# Swapping side chains in a nanobody against a TfoX domain

The target is a TfoX N-terminal domain-containing protein from Actinomycetes, possibly just one domain of it. The site spans strands and loops rich in methionine, along with aromatic and basic side chains.

Target sequence: MAYDEQLAARVRELVPPGTAETRMFGGLAFMVNTHMALSLSGDGLLVRVDDPEAAAARGAEEMRMGERVMTGFMRVPAAALATDDALAGWVGPAVAEAQATPPKVRKTPKTPRRPKGSDKNG

Starting nanobody: QVQLVESGGGLVQAGGSLRLSCAASGRTSNIYAMGWFRQAQGKEREFVATIDWSGGSTYYTNSVKGRFTISRDDATNTVYLQMNSLKPEDTAIYYCAAIDLDRLGEGTDEDSYDYWGQGTQVTVSS

Here is the predicted structure of the unmutated complex.
């Protein structure tokens, strides 16, 4: 299963209007200010955090990419996202942190390559 | 800061094989995917293959499917491109590239890659 479509719909209600979505290998990322604020994979979230100890105290978990521990992002399991208030408590700060991070400069002019909404309309 | 170093390029006759390597060093903790692009003289750089670090998913451009295989070694942060049944049209400079999780994008999109190697020449003679 790539990602939870119902969770994605709930996240869309909380992010700023027009927040870009990017497909990743089997998942969906929400891009704010050129940075990933959060992404969906399976039934949970990967969220941007500025204080990993505080996030861990709230139920977030370290995530590994192979043998490497991610920095700046943590996994929030589905059990911690059951209510809208709980979800907003993770989404809001992640968006704010991405908004506060200086945007990356685009390397070269290019036609945007987002997933078409038409691929999902079938 | 991430540095990518390619090796394994060279001259080979059509039908032959080469194996390219790319080692990542520096602040590699958030490399989400690594891949290969190539640029033939006078042409735009094009996607060849990519592999992610979370699930090991792979993508290939159509012209190399069945002939090229991308793989990774997590312990050394190294990606490999095994190139078999090489053709003269595979001649190009091959670039290793990596995606940082912070600016995640599609692995086939050149603009998604934050770090690039210097390139290694592959020349396939008839």
């Amino acid at each position: 299963m790539a990602y939870d479509e119902q969770l994605a719909a709930r996240v869309r209600e909380l992010v700023p209007p027009g927040t870009a979505e990017t497909r990743m290998f089997g998942g969906l990322a929400f891009m704010v200010n050129t940075h990933m604020a959060l992404s969906l994979s399976g039934d949970g979230l990967l969220v941007r955090v500025d204080d990993p100890e505080a996030a861990a105290a709230r139920g977030a978990e370290e995530m590994r990419m192979g043998e490497r521990v991610m920095t700046g992002f943590m996994r929030v399991p589905a059990a911690a996202l059951a209510t809208d208030d709980a979800l907003a408590g993770w989404v809001g700060p992640a968006v704010a942190e991405a908004q506060a991070t200086p945007p990356k400069v685009r390397k070269t002019p290019k036609t945007p390559r987002r997933p078409k909404g038409s691929d999902k309309n079938g | 800061q991430v540095q990518l170093v390619e090796s394994g390029g060279g001259l080979v006759q059509a039908g032959g094989s080469l194996r390219l390597s790319c080692a990542a060093s520096g602040r590699t903790s958030n490399i989400y995917a690594m891949g290969w692009f190539r640029q033939a003289q006078g042409k735009e750089r094009e996607f060849v293959a990519t592999i992610d670090w979370s699930g090991g998913s792979t993508y290939y451009t159509n012209s190399v499917k069945g002939r090229f295989t991308i793989s990774r070694d997590d312990a050394t942060n190294t990606v490999y491109l095994q190139m078999n049944s090489l053709k003269p049209e595979d001649t190009a400079i091959y670039y290793c590239a990596a995606i940082d999780l912070d600016r995640l994008g599609e692995g086939t999109d050149e603009d998604s890659y934050d770090y690039w190697g210097q390139g290694t020449q592959v020349t396939v003679s008839s």

Each chain is numbered sequentially, without an antibody numbering scheme. All structures and binding outcomes here are computed predictions, with no experiments behind them. Every mutant is made from, and compared with, the working design, meaning the best so far.

## 1. W53F

The binder's Trp53, in CDR2, rests against target Met65 and Arg68. Does W53F tend to improve or spoil predicted binding?

It seems to do neither, so tryptophan stays. Phenylalanine keeps Met65 but loses Arg68, suggesting that this contact with the larger ring adds little.

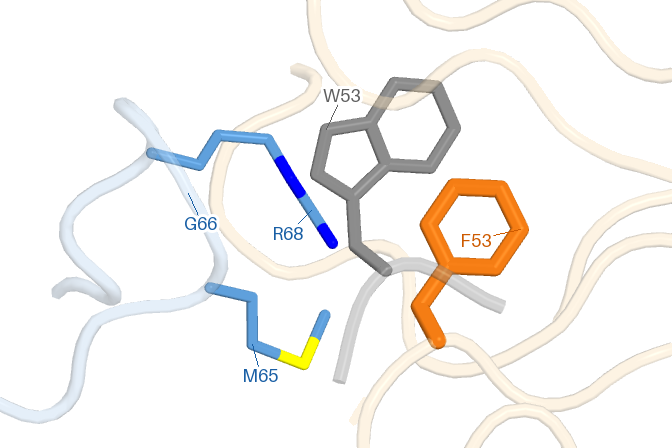
W53F beside target Met65, Gly66 and Arg68, with the old side chain gray, the new one orange and target residues blue. Throughout, dashed lines are the polar contacts of just the one model drawn; the description keeps to bonds found in a majority of the models.

## 2. I31T, D52G and Y113Q

In the binder, Ile31 (CDR1) grazes target Met65 and Arg68, Asp52 (CDR2) lies against target Phe25, and Tyr113 (CDR3) brushes target Lys107. Would these swaps disrupt binding?

Yes, predicted binding weakens, and they are dropped. The mutant has no reliable pose, so contacts cannot show which swap is responsible.

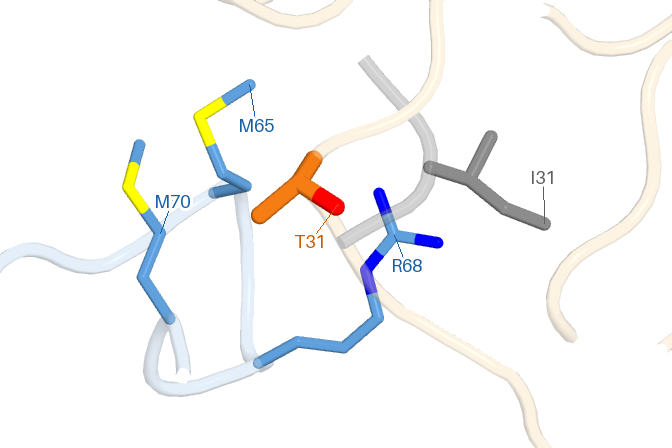
I31T laid onto the earlier pose, near target Met65, Arg68 and Met70.

## 3. R103F

The binder's Arg103, in CDR3, sits near another positive charge, target Arg106. Is R103F a favourable change?

Yes, it is predicted to be favourable and joins the working design. The ring packs against target His35 and Lys104, although binder Asp102 loses its salt bridge to that lysine. Relief of charge repulsion probably helps.

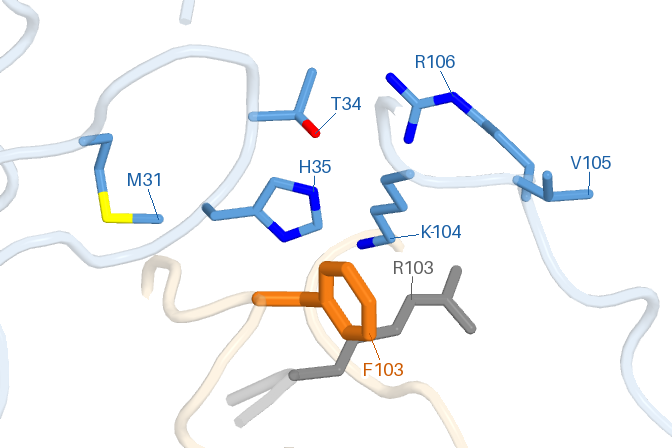
R103F among target Thr34, His35, Lys104 and Arg106.

## 4. D52F and D111Y

Binder Asp52 contacts target Phe25, while Asp111 in CDR3 now only skims target Arg106. Is binding lost with these swaps?

Yes, predicted binding declines sharply, and neither is kept. No dependable pose emerges. A large ring at 52 might crowd Phe25, but the two swaps cannot be separated.

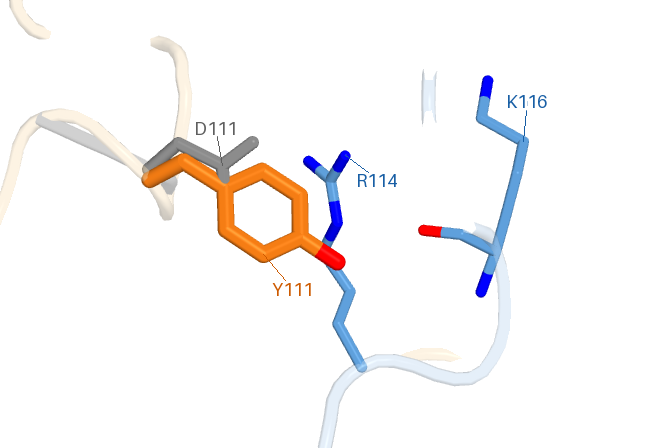
D111Y laid onto the earlier pose, near target Arg114 and Lys116.

## 5. Y32L

The binder's Tyr32, in CDR1, leans on target Met24 and Phe25. Does Y32L tend to improve or spoil binding?

It spoils predicted binding badly and is set aside. The mutant cannot be placed with confidence. In these surroundings, leucine may leave too much of the ring's space empty.

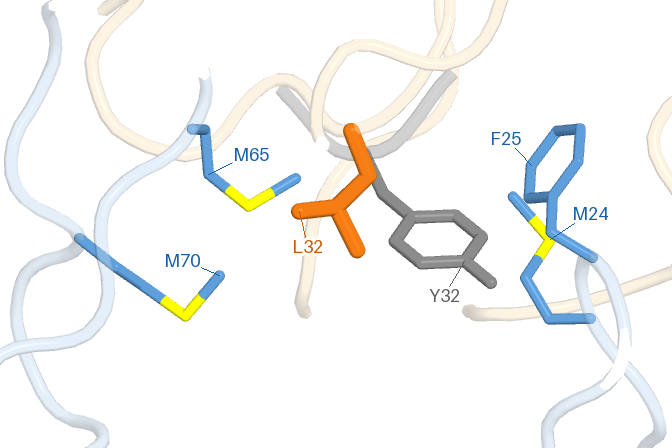
Y32L with target Met24, Phe25, Met65 and Met70.

## 6. S54L

Binder Ser54, in CDR2, makes only glancing contact with target Met63 and Met65. Would S54L disrupt binding?

No, modelled binding looks undisturbed, and serine remains. Leucine packs against both methionines as the pose shifts, yet this well-matched chemistry brings no clear gain.

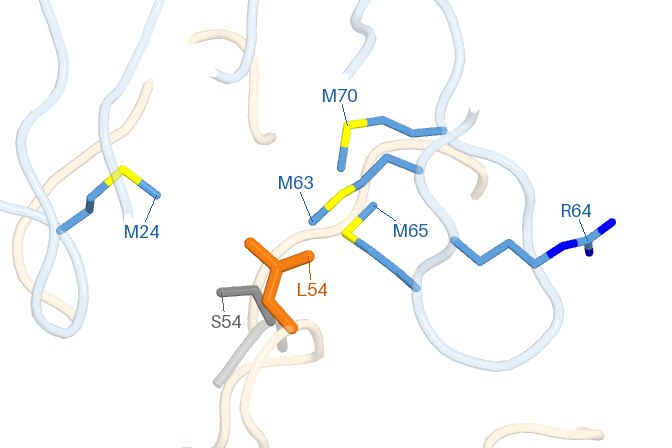
S54L near target Met63, Met65 and Met70.

## 7. L104P

The binder's Leu104, in CDR3, nestles among target Met24, Met31 and Met36. Is L104P a favourable change?

Yes, the predicted gain is large, and it is carried forward. Proline keeps all three methionines and adds target Ala29, while binder Asp102 gains a hydrogen bond to the Met36 backbone. The compact ring may both fit this hydrophobic patch and stiffen the loop.

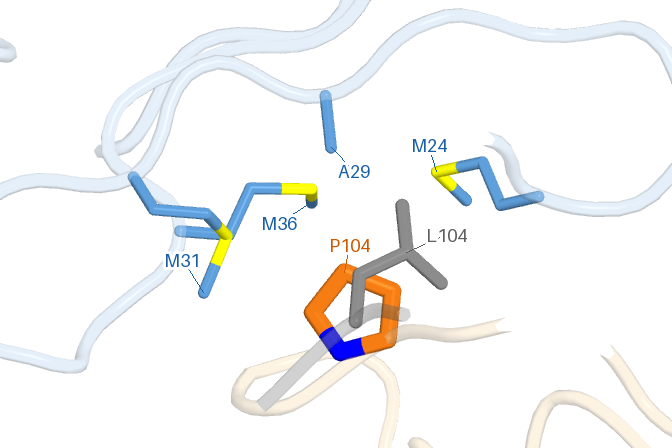
L104P among target Met24, Ala29, Met31 and Met36.

## 8. Y32L, D52S and I99M

Binder Tyr32 contacts target Met24, Phe25 and Met65, Asp52 meets Phe25, and Ile99 in CDR3 has no lasting partner. Is binding lost with these swaps?

No, predicted binding improves, and all three enter the working design. Leu32, Ser52 and Met99 each pack against target Phe25, and binder Asn30 gains a hydrogen bond to target Thr71.

Y32L fared badly alone, so context matters. Methionine may fill space the tyrosine leaves, serine removes a charge beside a hydrophobic ring, and Pro104 is now present. No single swap can take the credit.

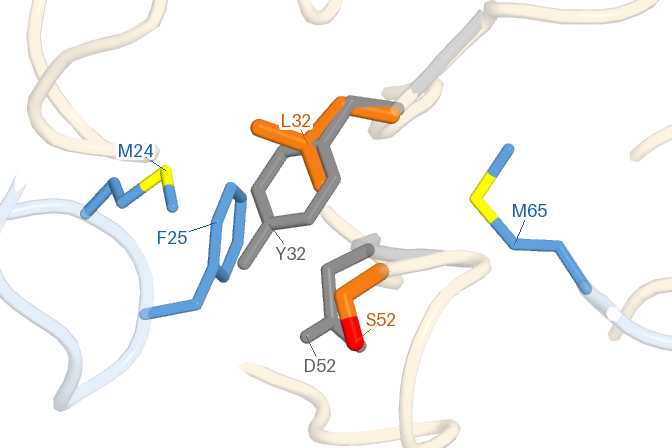
Y32L and D52S with target Met24, Phe25 and Met65.

## 9. T28N, L101E and E110Y

Binder Thr28 (CDR1) makes a backbone hydrogen bond with target Arg68. In CDR3, Leu101 sits among target Met36, Leu46, Met70 and Phe73, and Glu110 grazes target Arg113 and Arg114. Do these swaps tend to improve or spoil binding?

They spoil predicted binding severely and are discarded. The pose shifts, Asn28 loses the hydrogen bond, and Tyr110 settles against Arg113. Glu101 forms a salt bridge with target Arg48 but gives up Met36 and Leu46, probably a poor trade in so hydrophobic a pocket.

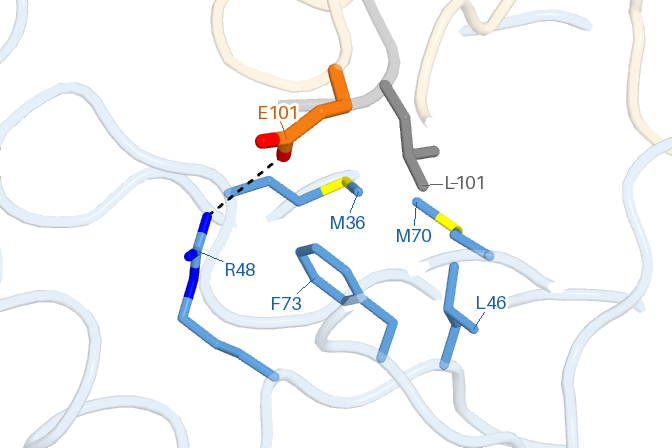
L101E among target Met36, Leu46, Arg48, Met70 and Phe73.

## 10. T28K and G105H

Binder Thr28 bonds to target Arg68, and Gly105 in CDR3 skims target Thr22 through Phe25. Would these swaps disrupt binding?

Yes, predicted binding suffers, so both are dropped. The pose shifts, Lys28 loses the Arg68 bond, and His105 adds no firm contact. Lysine may be unwelcome near arginine, though either swap could be responsible.

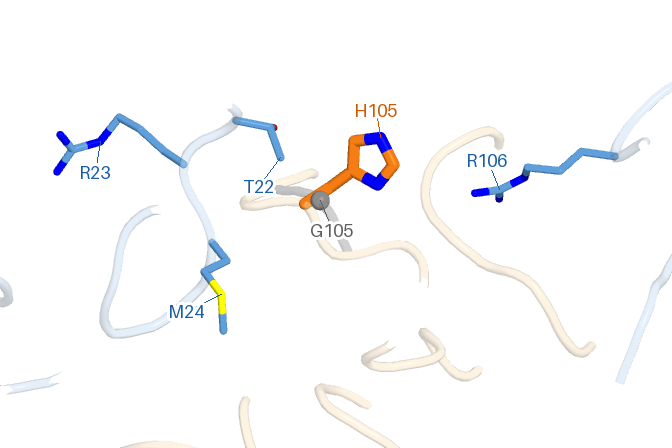
G105H near target Thr22, Arg23, Met24 and Arg106.

## 11. N30E and D102Y

Binder Asn30 (CDR1) hydrogen-bonds to target Thr71. Asp102 (CDR3) hydrogen-bonds to target His35 and the Met36 backbone, and forms a salt bridge with target Arg48. Are these swaps favourable?

No, they are predicted to be very unfavourable and are not kept. In a shifted pose, Glu30 has no steady partner, Tyr102 reaches target Thr71 and Phe73 instead, and binder Leu101 slips off target Met36 and Leu46. Losing both sets of polar bonds probably explains the fall.

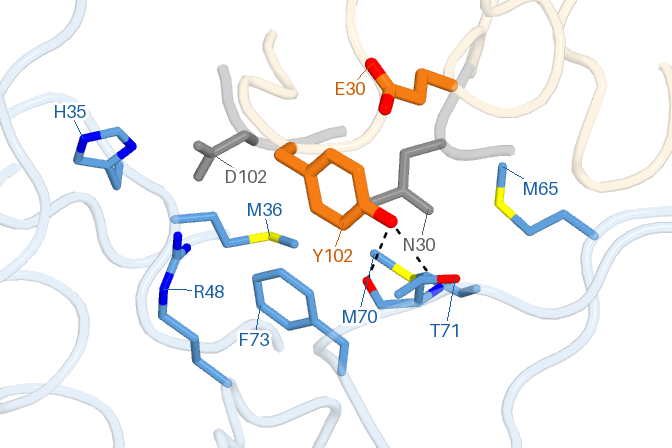
D102Y and N30E with target His35, Met36, Arg48, Thr71 and Phe73.

## 12. S54Y

Binder Ser54 still just brushes target Met63 and Met65. Is binding lost with S54Y?

No, it is preserved in the prediction, and the working design stays unchanged. Tyrosine contacts target Ser41, Met63 and Met70, but the pose shifts and binder Phe103 leaves target His35 and Lys104. As with leucine, gains here may be offset elsewhere.

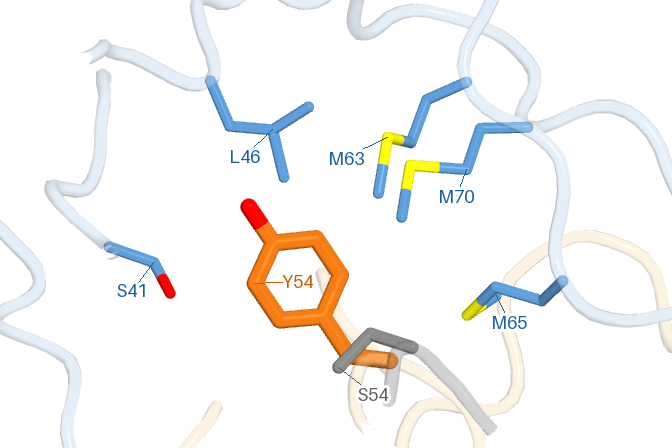
S54Y among target Ser41, Met63, Met65 and Met70.

## 13. D102M, G105A and E110D

In CDR3, binder Asp102 holds target His35, Met36 and Arg48, Gly105 skims Thr22 through Phe25, and Glu110 grazes Arg113 and Arg114. Do these swaps tend to improve or spoil binding?

They greatly spoil predicted binding and are rejected. Met102 merely rests on target Lys104, while Ala105 and Asp110 make no firm contacts. The pose shifts, taking binder Leu32, Ala33 and Ser52 off target Phe25. Loss of the aspartate's bonds is again a likely contributor.

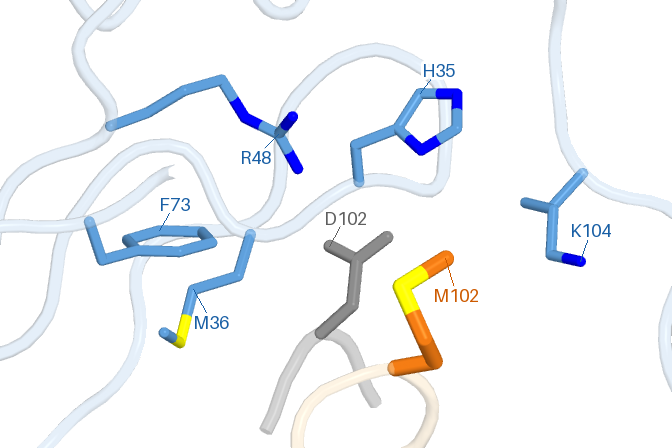
D102M with target His35, Met36, Arg48 and Lys104.

## 14. Y59M and G107F

Binder Tyr59 (CDR2) packs against target Phe25, which Gly107 (CDR3) touches lightly. Would these swaps disrupt binding?

Yes, the predicted loss is large, and neither stays. Met59 keeps Phe25, and Phe107 meets target Met24 and Phe25, but the pose shifts and binder Leu32 and Ala33 lose Phe25. The added ring may crowd an already occupied space.

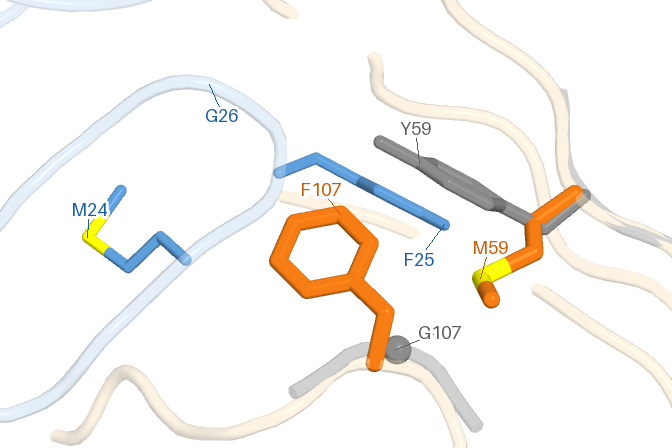
G107F and Y59M around target Met24, Phe25 and Gly26.

## 15. P104M

Binder Pro104 sits among target Met24, Met31 and Met36. Is P104M a favourable change?

No, it is strongly unfavourable in the model, so proline remains. The pose shifts, methionine leaves the patch for target Lys104, and binder Asp102 loses its backbone pairing with target Met36. Hydrophobicity alone seems insufficient, and proline's shape and rigidity probably matter.

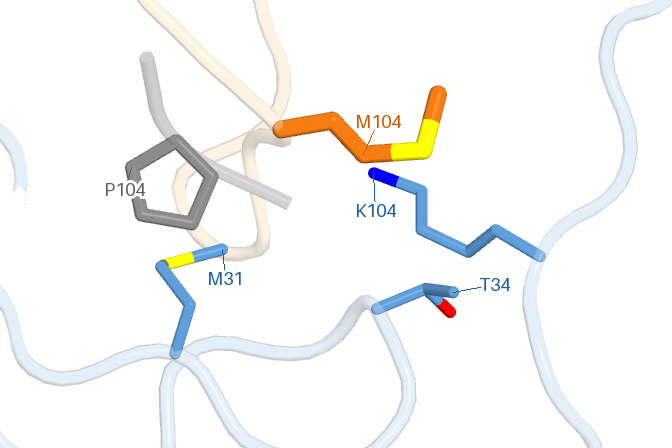
P104M with the old binder laid onto the new pose, near target Met31, Thr34 and Lys104.

## 16. N30Y

Binder Asn30 hydrogen-bonds to both the backbone and side chain of target Thr71. Is binding lost with N30Y?

Yes, predicted binding declines, and asparagine stays. Tyrosine only packs against Thr71, and in the shifted pose binder Leu101 loses target Leu46. The short amide seems better placed to bond here.

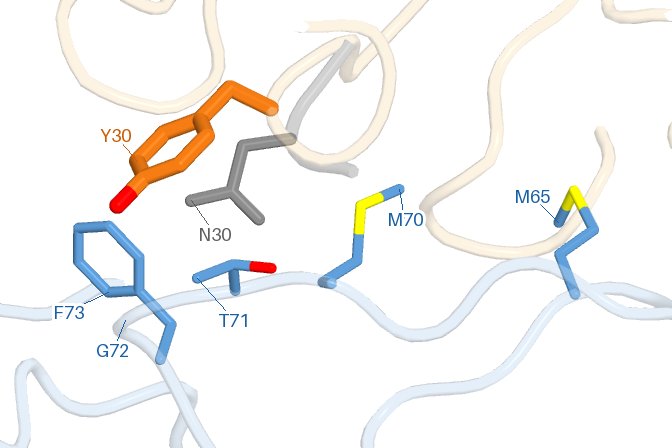
N30Y near target Met70, Thr71, Gly72 and Phe73.

## 17. S57I and F103S

Binder Ser57 (CDR2) has no consistent partner, while Phe103 (CDR3) lies against target Thr34, His35 and Lys104. Do these swaps tend to improve or spoil binding?

They improve predicted binding, and both are kept. Ile57 joins the packing around target Phe25, and Ser103 hydrogen-bonds to target Lys104. Binder Asp102 gains a salt bridge and a backbone hydrogen bond with that lysine, though Asn30 loses one bond to target Thr71. Either swap could drive the gain, but position 103 apparently does not need a ring.

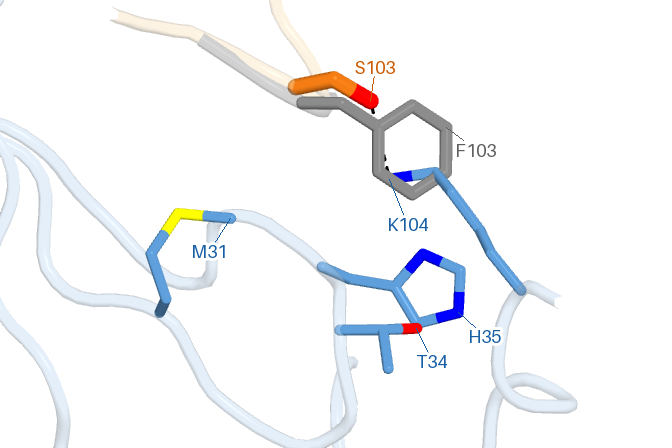
F103S with target Met31, Thr34, His35 and Lys104.

## What does this target want from a binder?

The best design overall carries Y32L, D52S, S57I, I99M, R103S and L104P. It is predicted to bind far better than the starting nanobody, with a confidently modelled interface.

Final nanobody: QVQLVESGGGLVQAGGSLRLSCAASGRTSNILAMGWFRQAQGKEREFVATISWSGGITYYTNSVKGRFTISRDDATNTVYLQMNSLKPEDTAIYYCAAMDLDSPGEGTDEDSYDYWGQGTQVTVSS

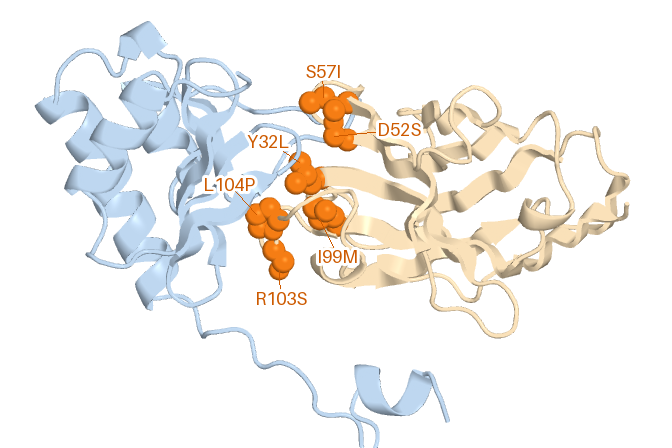
The final complex, with the target pale blue, the binder pale orange and side chains that differ from the start as orange spheres.

The predictions favour surrounding target Phe25 with uncharged, mostly hydrophobic side chains, here the binder's Leu32, Ala33, Thr50, Ser52, Ile57, Tyr59 and Met99. These appear to work as a set.

In CDR3, they favour hydrophobic Leu101 in the pocket lined by target Met36, Leu46, Met70 and Phe73, and acidic Asp102 facing target His35, Arg48 and Lys104. An uncharged residue suits binder position 103, and proline at 104 suits the target's methionine patch. In CDR1, they favour keeping the hydrogen bonds from Thr28 to target Arg68 and from Asn30 to target Thr71.

They argue against a positive charge at binder position 103, methionine at 104, tyrosine at 30, and leucine at 32 without supporting changes. More tentatively, since these swaps came in groups, they discourage a charge at 101, replacing Asp102, and added bulk at 52, 105 or 107. Extra packing at 54 brings no predicted benefit.